The target is the molybdopterin synthase sulfur carrier subunit from a Verrucomicrobiales bacterium.

Target sequence: MNNIIKQRKRKFPSVNIKIYYRGQLADLINSTTEEITIDSPISLIDLLNNLAKKKDATVNDFIFDENNNLRKSLLIAVDNNQVIDLSAMTIDRDCEITLFPPIAGG

Starting nanobody, numbered sequentially along the chain: QVQLQESGGGLVQPGGSLRLSCAASGSTFGIYAMGWYRQVPGKERELVATIFSDGMTIFADSARGRFTISRGNAKNTVYLQMNNLKPEDTAVYYCWSESRRRPDDYTWGQGTQVTVSS

Predicted starting complex, target first:
Amino acid sequence: MNNIIKQRKRKFPSVNIKIYYRGQLADLINSTTEEITIDSPISLIDLLNNLAKKKDATVNDFIFDENNNLRKSLLIAVDNNQVIDLSAMTIDRDCEITLFPPIAGG
Amino acid sequence: QVQLQESGGGLVQPGGSLRLSCAASGSTFGIYAMGWYRQVPGKERELVATIFSDGMTIFADSARGRFTISRGNAKNTVYLQMNNLKPEDTAVYYCWSESRRRPDDYTWGQGTQVTVSS
Repeated sequence: MNNIIKQRKRKFPSVNIKIYYRGQLADLINSTTEEITIDSPISLIDLLNNLAKKKDATVNDFIFDENNNLRKSLLIAVDNNQVIDLSAMTIDRDCEITLFPPIAGG
Repeated sequence: QVQLQESGGGLVQPGGSLRLSCAASGSTFGIYAMGWYRQVPGKERELVATIFSDGMTIFADSARGRFTISRGNAKNTVYLQMNNLKPEDTAVYYCWSESRRRPDDYTWGQGTQVTVSS
């Protein structure tokens, strides 16, 4: 029966995302890049939550503050353009994401 | 320690261009990123552009398509080419750098004024 196979192949096509970790984040993760695959559209904020769950607490602290809000100091870019409103950004196609936590002050 | 020296600011008419330069000196070994932030009085500093040691760049939305950032051959100088300038671009522009020698190892320049006015 071909119907079951056809239904499975109608899923959202896989999307490949390349993550660039910059600055201190690269050191904490011990990598400068990571490639991930998603099987359904995801908001950028949810993607970051999922990414942080796979890392230890020190990585999560560079992404979220103590109140579980995104750190204002974290520079986040999609395809080399800074994104300010992460909840309004949906990832549904291949892209590159950069995470860079520059810290202001001396 | 790293010291940053900005130059190239000034007064320009709308639609004009300026090229900012930032020269790093001192303990420049291991500089990982350099770039530009800007500040309008009464507001927080905001990103303009960053260039990493591998040549990757990031731009704020306000700069996209109008500004370019590049690095000199010696890697210790960064340039911001600003084209089609608008009154909204009026600000103090700060060079900054980050090194991977220690956590929080970064430096700000003293800033250079850019004024876009007819």

Every structure and binding effect described here is computed, and none has been measured.

## Candidate 1: positions 32 and 52

Does the binder attach to the target better after Tyr32His in CDR1 and Phe52Leu in CDR2?

Prediction: No, it attaches far less well. Binder Tyr32 hydrogen-bonds to target Arg22 and lies against it and Gly23, while binder Phe52 rests on target Arg22 and Phe100. With histidine and leucine, no reliable complex emerges. Smaller side chains may leave this patch poorly covered, but the pairing hides each one's share of the loss.

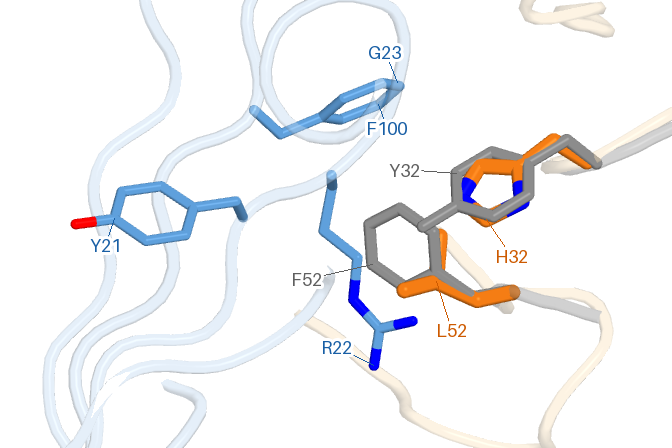
Tyr32His and Phe52Leu laid onto the earlier pose near target Arg22, Gly23 and Phe100, with old side chains gray, new ones orange and target residues blue. The close-ups each come from a single predicted structure, whose polar contacts are dashed; the discussion ignores those that don't recur across predictions.

## Candidate 2: position 52

Is Phe52Met alone an upgrade over the best design so far?

Prediction: No, it is a large downgrade, with no dependable binding pose. Methionine is hydrophobic but flexible, and probably cannot replace the flat ring that meets target Arg22 and Phe100.

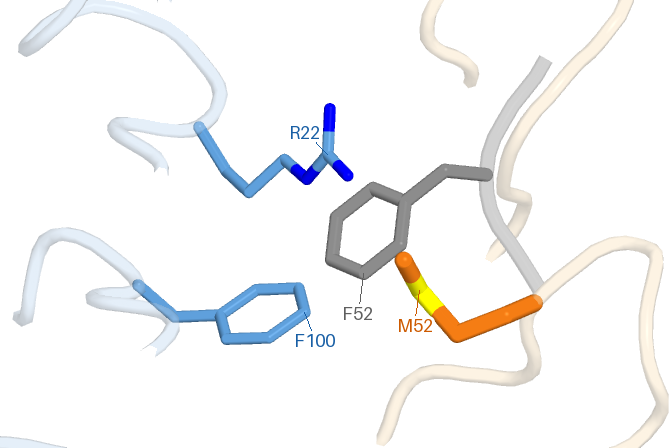
Phe52Met beside target Arg22 and Phe100.

## Candidate 3: position 57

Is the Thr57Arg variant, altered in CDR2, a stronger binder?

Prediction: No, it binds about as well. Threonine and arginine both hydrogen-bond to target Asn80 through the binder's backbone, which likely explains why the side chain matters little. Thr57 stays.

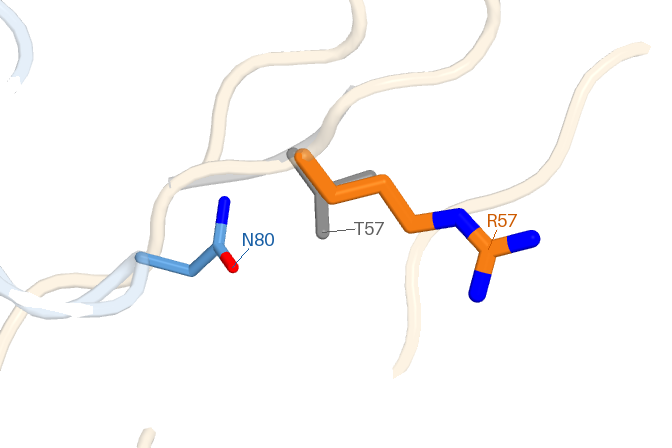
Thr57Arg beside target Asn80.

## Candidate 4: position 58

Does the binder bind better with Ile58Pro in CDR2?

Prediction: No, far worse. Isoleucine covers Leu75, Ala77 and Thr98 on the target's strands, whereas the proline variant cannot be placed with confidence. Proline reaches less far and constrains the backbone, possibly disturbing the main-chain hydrogen bonds of neighboring binder residues 57 and 59.

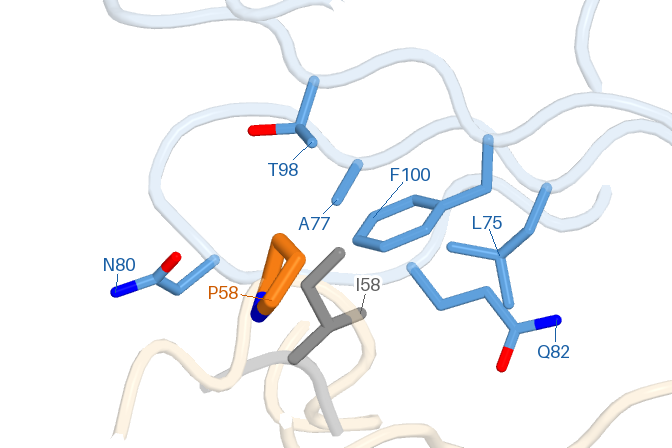
Ile58Pro near target Leu75, Ala77 and Thr98.

## Candidate 5: position 56

Is the Met56Gln variant, also in CDR2, predicted to bind more strongly?

Prediction: Yes, it appears to. Methionine leans on target Tyr20 and Arg22, while glutamine hydrogen-bonds to target Arg22, Asn80 and Thr98. Its amide both donates and accepts hydrogen bonds, which seems to suit these polar neighbors enough to outweigh losing binder Thr57's backbone bond to Asn80. Met56Gln is carried forward.

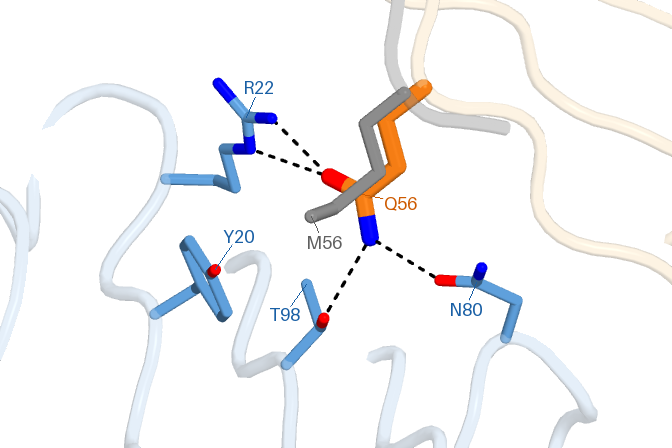
Met56Gln among target Tyr20, Arg22, Asn80 and Thr98.

## Candidate 6: position 54

After Asp54Arg in CDR2, does the binder attach better than before?

Prediction: No, it attaches far less well. Aspartate forms a salt bridge with target Arg22, and the arginine variant has no trustworthy pose. Losing that bridge is a likely cause, perhaps compounded by bringing positive charges together.

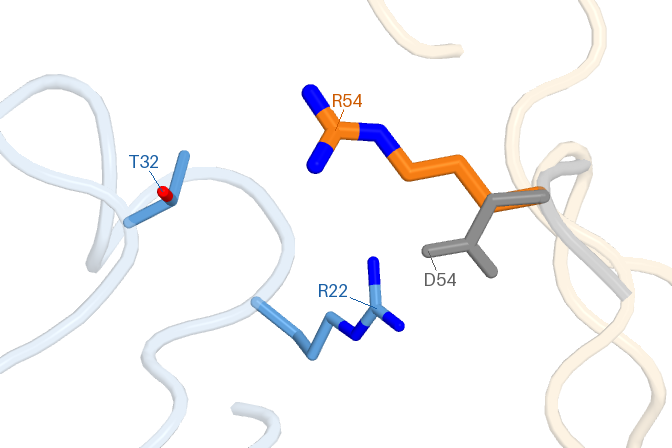
Asp54Arg laid onto the earlier pose near target Arg22 and Thr32.

## Candidate 7: position 33

Is Ala33Lys in CDR1 an upgrade for binding?

Prediction: No, it is a steep downgrade. Alanine's methyl group sits against target Phe100, and with lysine the complex becomes uncertain. A long, charged side chain probably has neither room nor a suitable partner here.

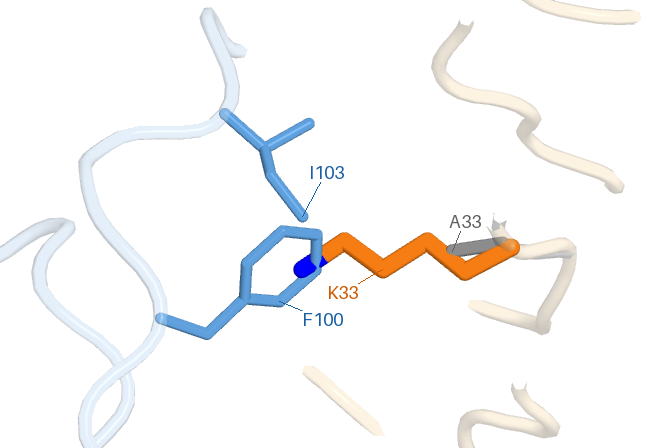
Ala33Lys laid onto the earlier pose near target Phe100 and Ile103.

## Candidate 8: position 98

Is the Glu98Lys variant, altered in CDR3, a stronger binder?

Prediction: No, it is weaker. Both side chains touch target Phe100, but with lysine, binder Tyr32 loses its hydrogen bonds to target Arg22 and the Gly23 backbone. The reversed charge may unsettle that neighboring patch.

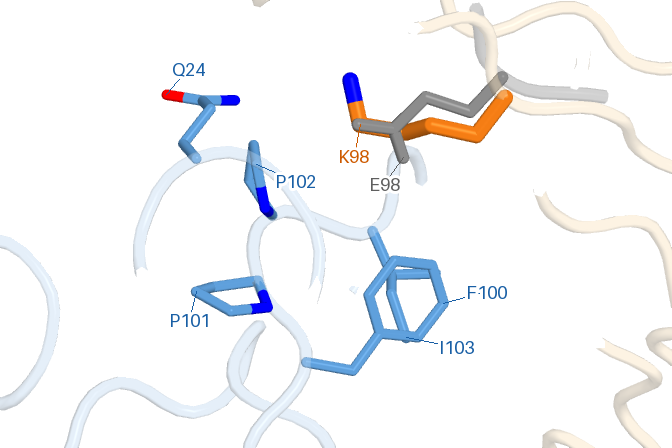
Glu98Lys near target Gln24, Phe100 and Pro102.

## Candidate 9: position 58

Does the binder bind better with Ile58Val?

Prediction: No, worse. In the best design so far, isoleucine reaches target Leu75, Ala77, Asn80 and Thr98. Valine keeps only Ala77, and binder Tyr32 loses its hydrogen bond to target Arg22. Being one carbon shorter, valine probably underfills the site.

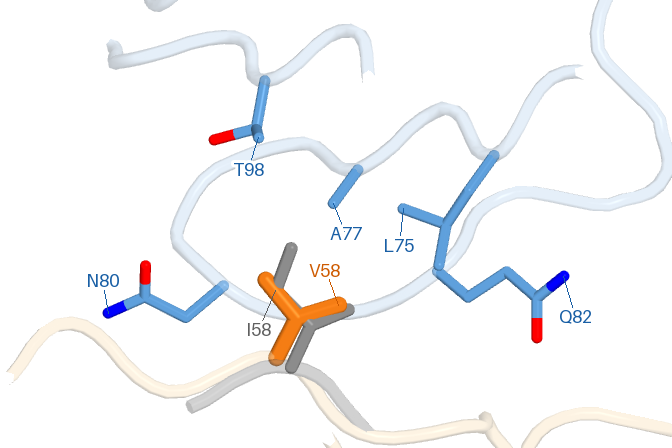
Ile58Val near target Leu75, Ala77, Asn80 and Thr98.

## Candidate 10: position 98

Is the Glu98Tyr variant predicted to bind more strongly?

Prediction: Yes, it appears stronger. Tyrosine touches target Phe100 just as glutamate does, so no new partner accounts for the gain. A neutral aromatic ring plausibly suits that hydrophobic surface better than either charged side chain tried here. Glu98Tyr joins Met56Gln in the best design so far.

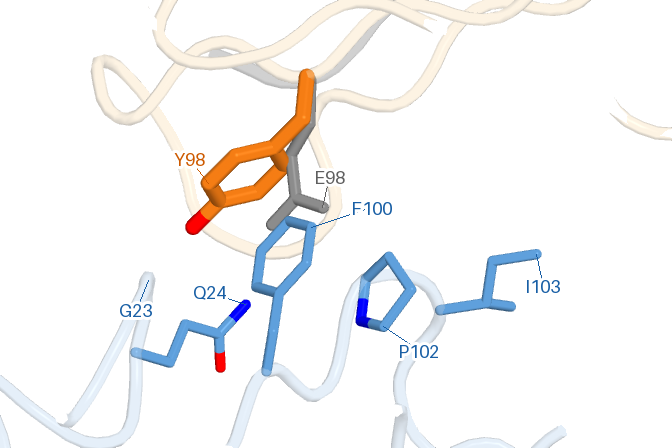
Glu98Tyr near target Gly23, Gln24, Phe100 and Pro102.

## Candidate 11: positions 102 and 106

With Arg102Tyr and Tyr106Pro in CDR3, does the binder attach better?

Prediction: Yes, it attaches better. Binder Arg102 has no consistent target partner, but tyrosine there lies against target Gln24 and hydrogen-bonds to its backbone and to Asp27, both in a helix. At binder position 106, proline keeps the contact with target Pro102 and Ile103 while giving up tyrosine's hydrogen bonds to the backbone of target Pro101, Pro102 and Ile103. Binder Tyr98 also gains contact with target Pro102.

The new grip on the helix could help, as could a stiffer loop, but neither replacement is tested alone. Both are carried forward.

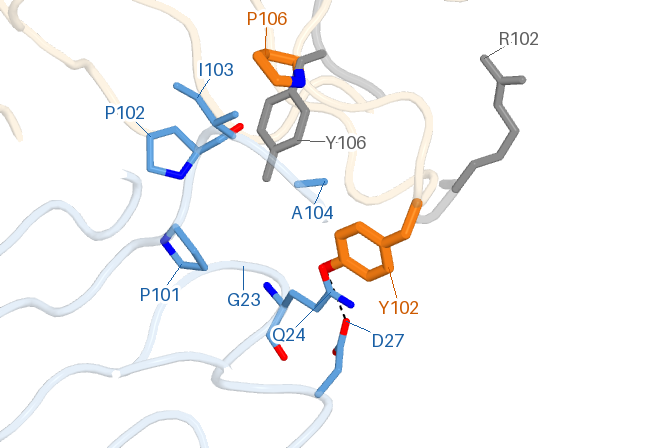
Arg102Tyr and Tyr106Pro near target Gln24, Asp27, Pro102 and Ile103.

## Candidate 12: position 100

Is Arg100Lys in CDR3 an upgrade over the best design so far?

Prediction: No, it is a sideways move. Lysine preserves the salt bridge to target Asp27, suggesting that either positive side chain serves. Binder Tyr32 loses its hydrogen bond to target Arg22 without evident cost, so that loss alone may not explain the declines with Glu98Lys and Ile58Val. The binder keeps Arg100.

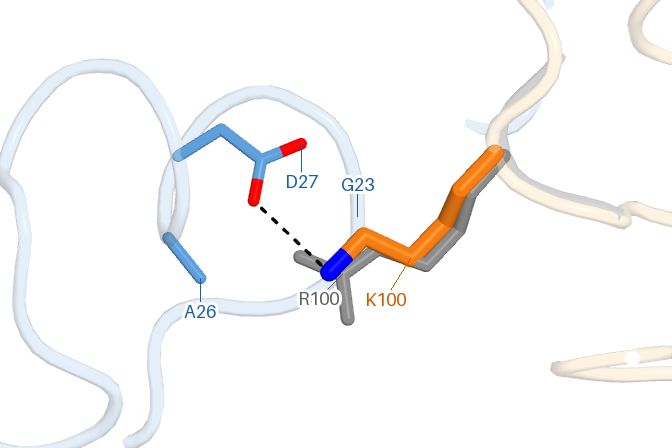
Arg100Lys near target Gly23, Ala26 and Asp27.

## Candidate 13: position 52

Is the Phe52Ala variant a stronger binder?

Prediction: No, it is far weaker, and its placement is unreliable. Alanine removes the ring that meets target Arg22 and Phe100. As with methionine, losing that broad aromatic face is the likely problem.

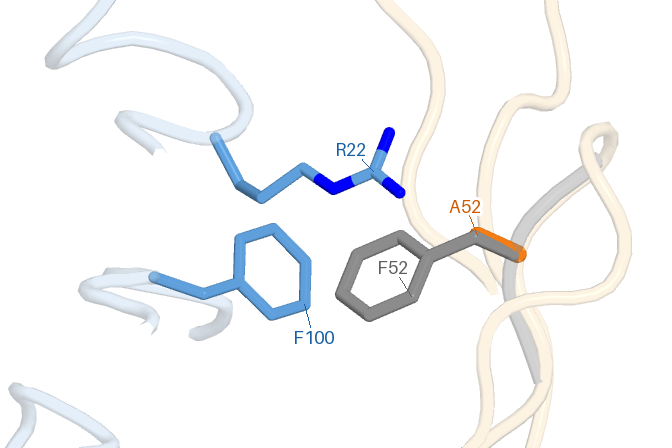
Phe52Ala laid onto the earlier pose beside target Arg22 and Phe100.

## Candidate 14: position 29

Does the binder bind better with Phe29Ser in CDR1?

Prediction: No, about the same. Neither side chain makes lasting contact with the target, which probably explains why so large a chemical change has so little effect. Phe29 stays.

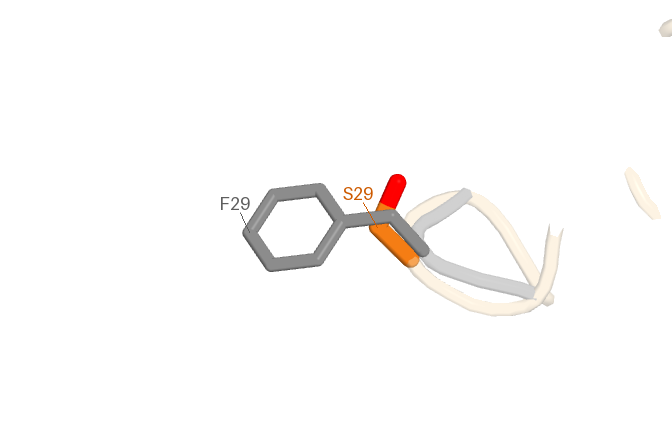
Phe29Ser, with no target residue close enough to be drawn.

## Candidate 15: positions 54 and 105

Is the variant with Asp54Tyr in CDR2 and Asp105Asn in CDR3 predicted to bind more strongly?

Prediction: No, it appears far weaker, and no credible pose is found. Binder Asp54 supplies the salt bridge to target Arg22, whereas binder Asp105 only grazes target Pro102 and Ala104. The lost bridge is the likelier cause, given the result for Asp54Arg, though this pair cannot settle it.

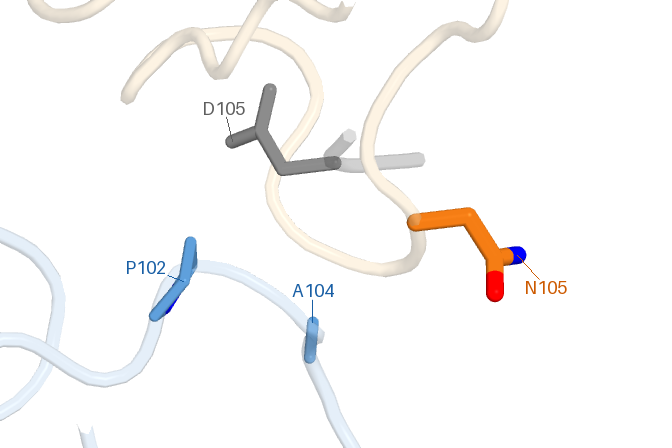
Asp105Asn laid onto the earlier pose near target Pro102 and Ala104.

## Candidate 16: position 103

Does the binder attach better after Pro103Ala in CDR3?

Prediction: No, it attaches less well. Both residues merely brush target Ala104, so the local contacts do not explain the decline. Elsewhere, binder framework residue Glu44 loses its salt bridge to target Lys72. Proline may hold the loop in a shape that helps seat the whole binder.

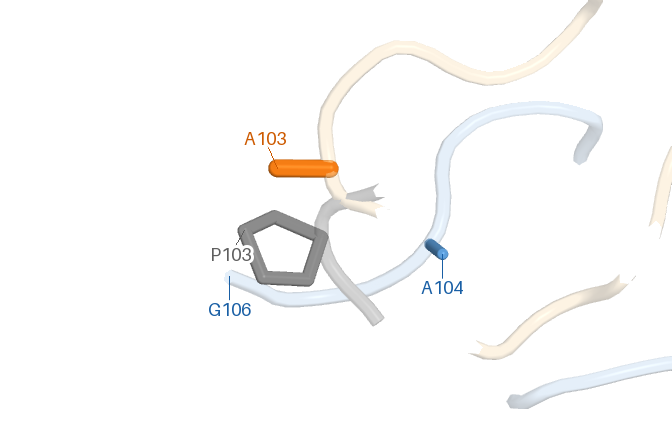
Pro103Ala near target Ala104 and Gly106.

## Candidate 17: positions 52 and 59

Are Phe52Tyr and Phe59His, both in CDR2, an upgrade together?

Prediction: No, they are a large downgrade, leaving the binding arrangement in doubt. Binder Phe52 rests on target Arg22 and Phe100, and binder Phe59 pairs its backbone with those of target Asn80 and Gln82. Tyrosine's added hydroxyl might crowd its site, or histidine might alter the backbone's support. The two effects cannot be separated.

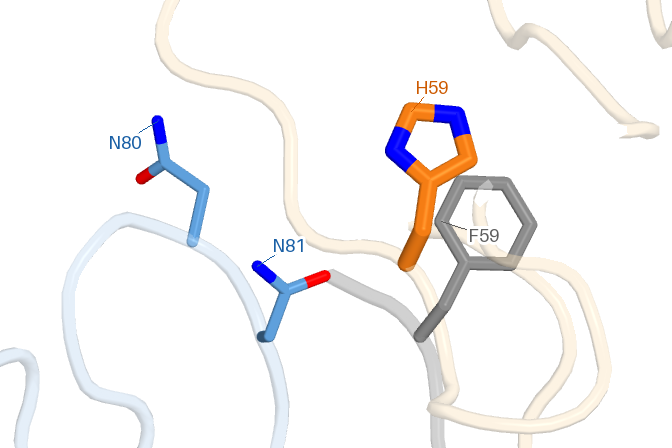
Phe59His near target Asn80 and Asn81.

## Candidate 18: position 58

Is the Ile58Leu variant a stronger binder?

Prediction: No, it is weaker. Leucine retains isoleucine's contacts with target Ala77, Asn80 and Thr98 but misses Leu75. It has the same size with different branching, so alongside valine and proline it suggests that both reach and shape matter here.

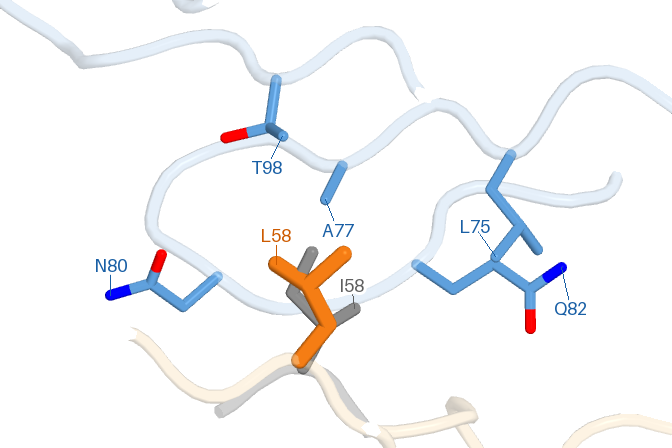
Ile58Leu near target Leu75, Ala77, Asn80 and Thr98.

## The overall best design

Candidate 11 is the best overall, carrying Met56Gln, Glu98Tyr, Arg102Tyr and Tyr106Pro. It is predicted to bind far better than the starting nanobody, and its interface is modelled with confidence.

Final sequence: QVQLQESGGGLVQPGGSLRLSCAASGSTFGIYAMGWYRQVPGKERELVATIFSDGQTIFADSARGRFTISRGNAKNTVYLQMNNLKPEDTAVYYCWSYSRRYPDDPTWGQGTQVTVSS

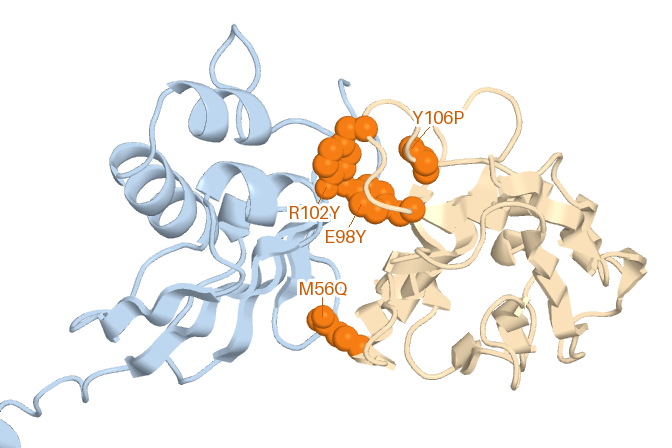
The final complex, with the target pale blue, the binder pale orange and side chains that differ from the start shown as orange spheres.

## What this target wants from a binder

The predictions favor surrounding target Arg22 with complementary chemistry: a negative charge at binder Asp54, a hydrogen-bonding amide at Gln56, and aromatic rings at Phe52 and Tyr32, although Tyr32 is never replaced alone. Against target Phe100, they favor uncharged surfaces, with a small Ala33 and the rings of Phe52, Trp96 and Tyr98. Isoleucine is the best fit tried at binder position 58, spanning target Leu75, Ala77 and Thr98, while the adjacent Phe59 backbone pairs with target Asn80 and Gln82.

In CDR3, the predictions favor arginine or lysine at position 100, facing target Asp27, and proline at 103. They also favor Tyr102 and Pro106 as a pair, the first against the target's helix and the second against target Pro102 and Ile103.

They argue against removing the binder's ring at 52 or its acid at 54, placing lysine at 33 or 98, and reshaping Ile58. Binder positions 29 and 57, where the side chains do not engage the target, tolerate the replacements tried but offer no predicted gain.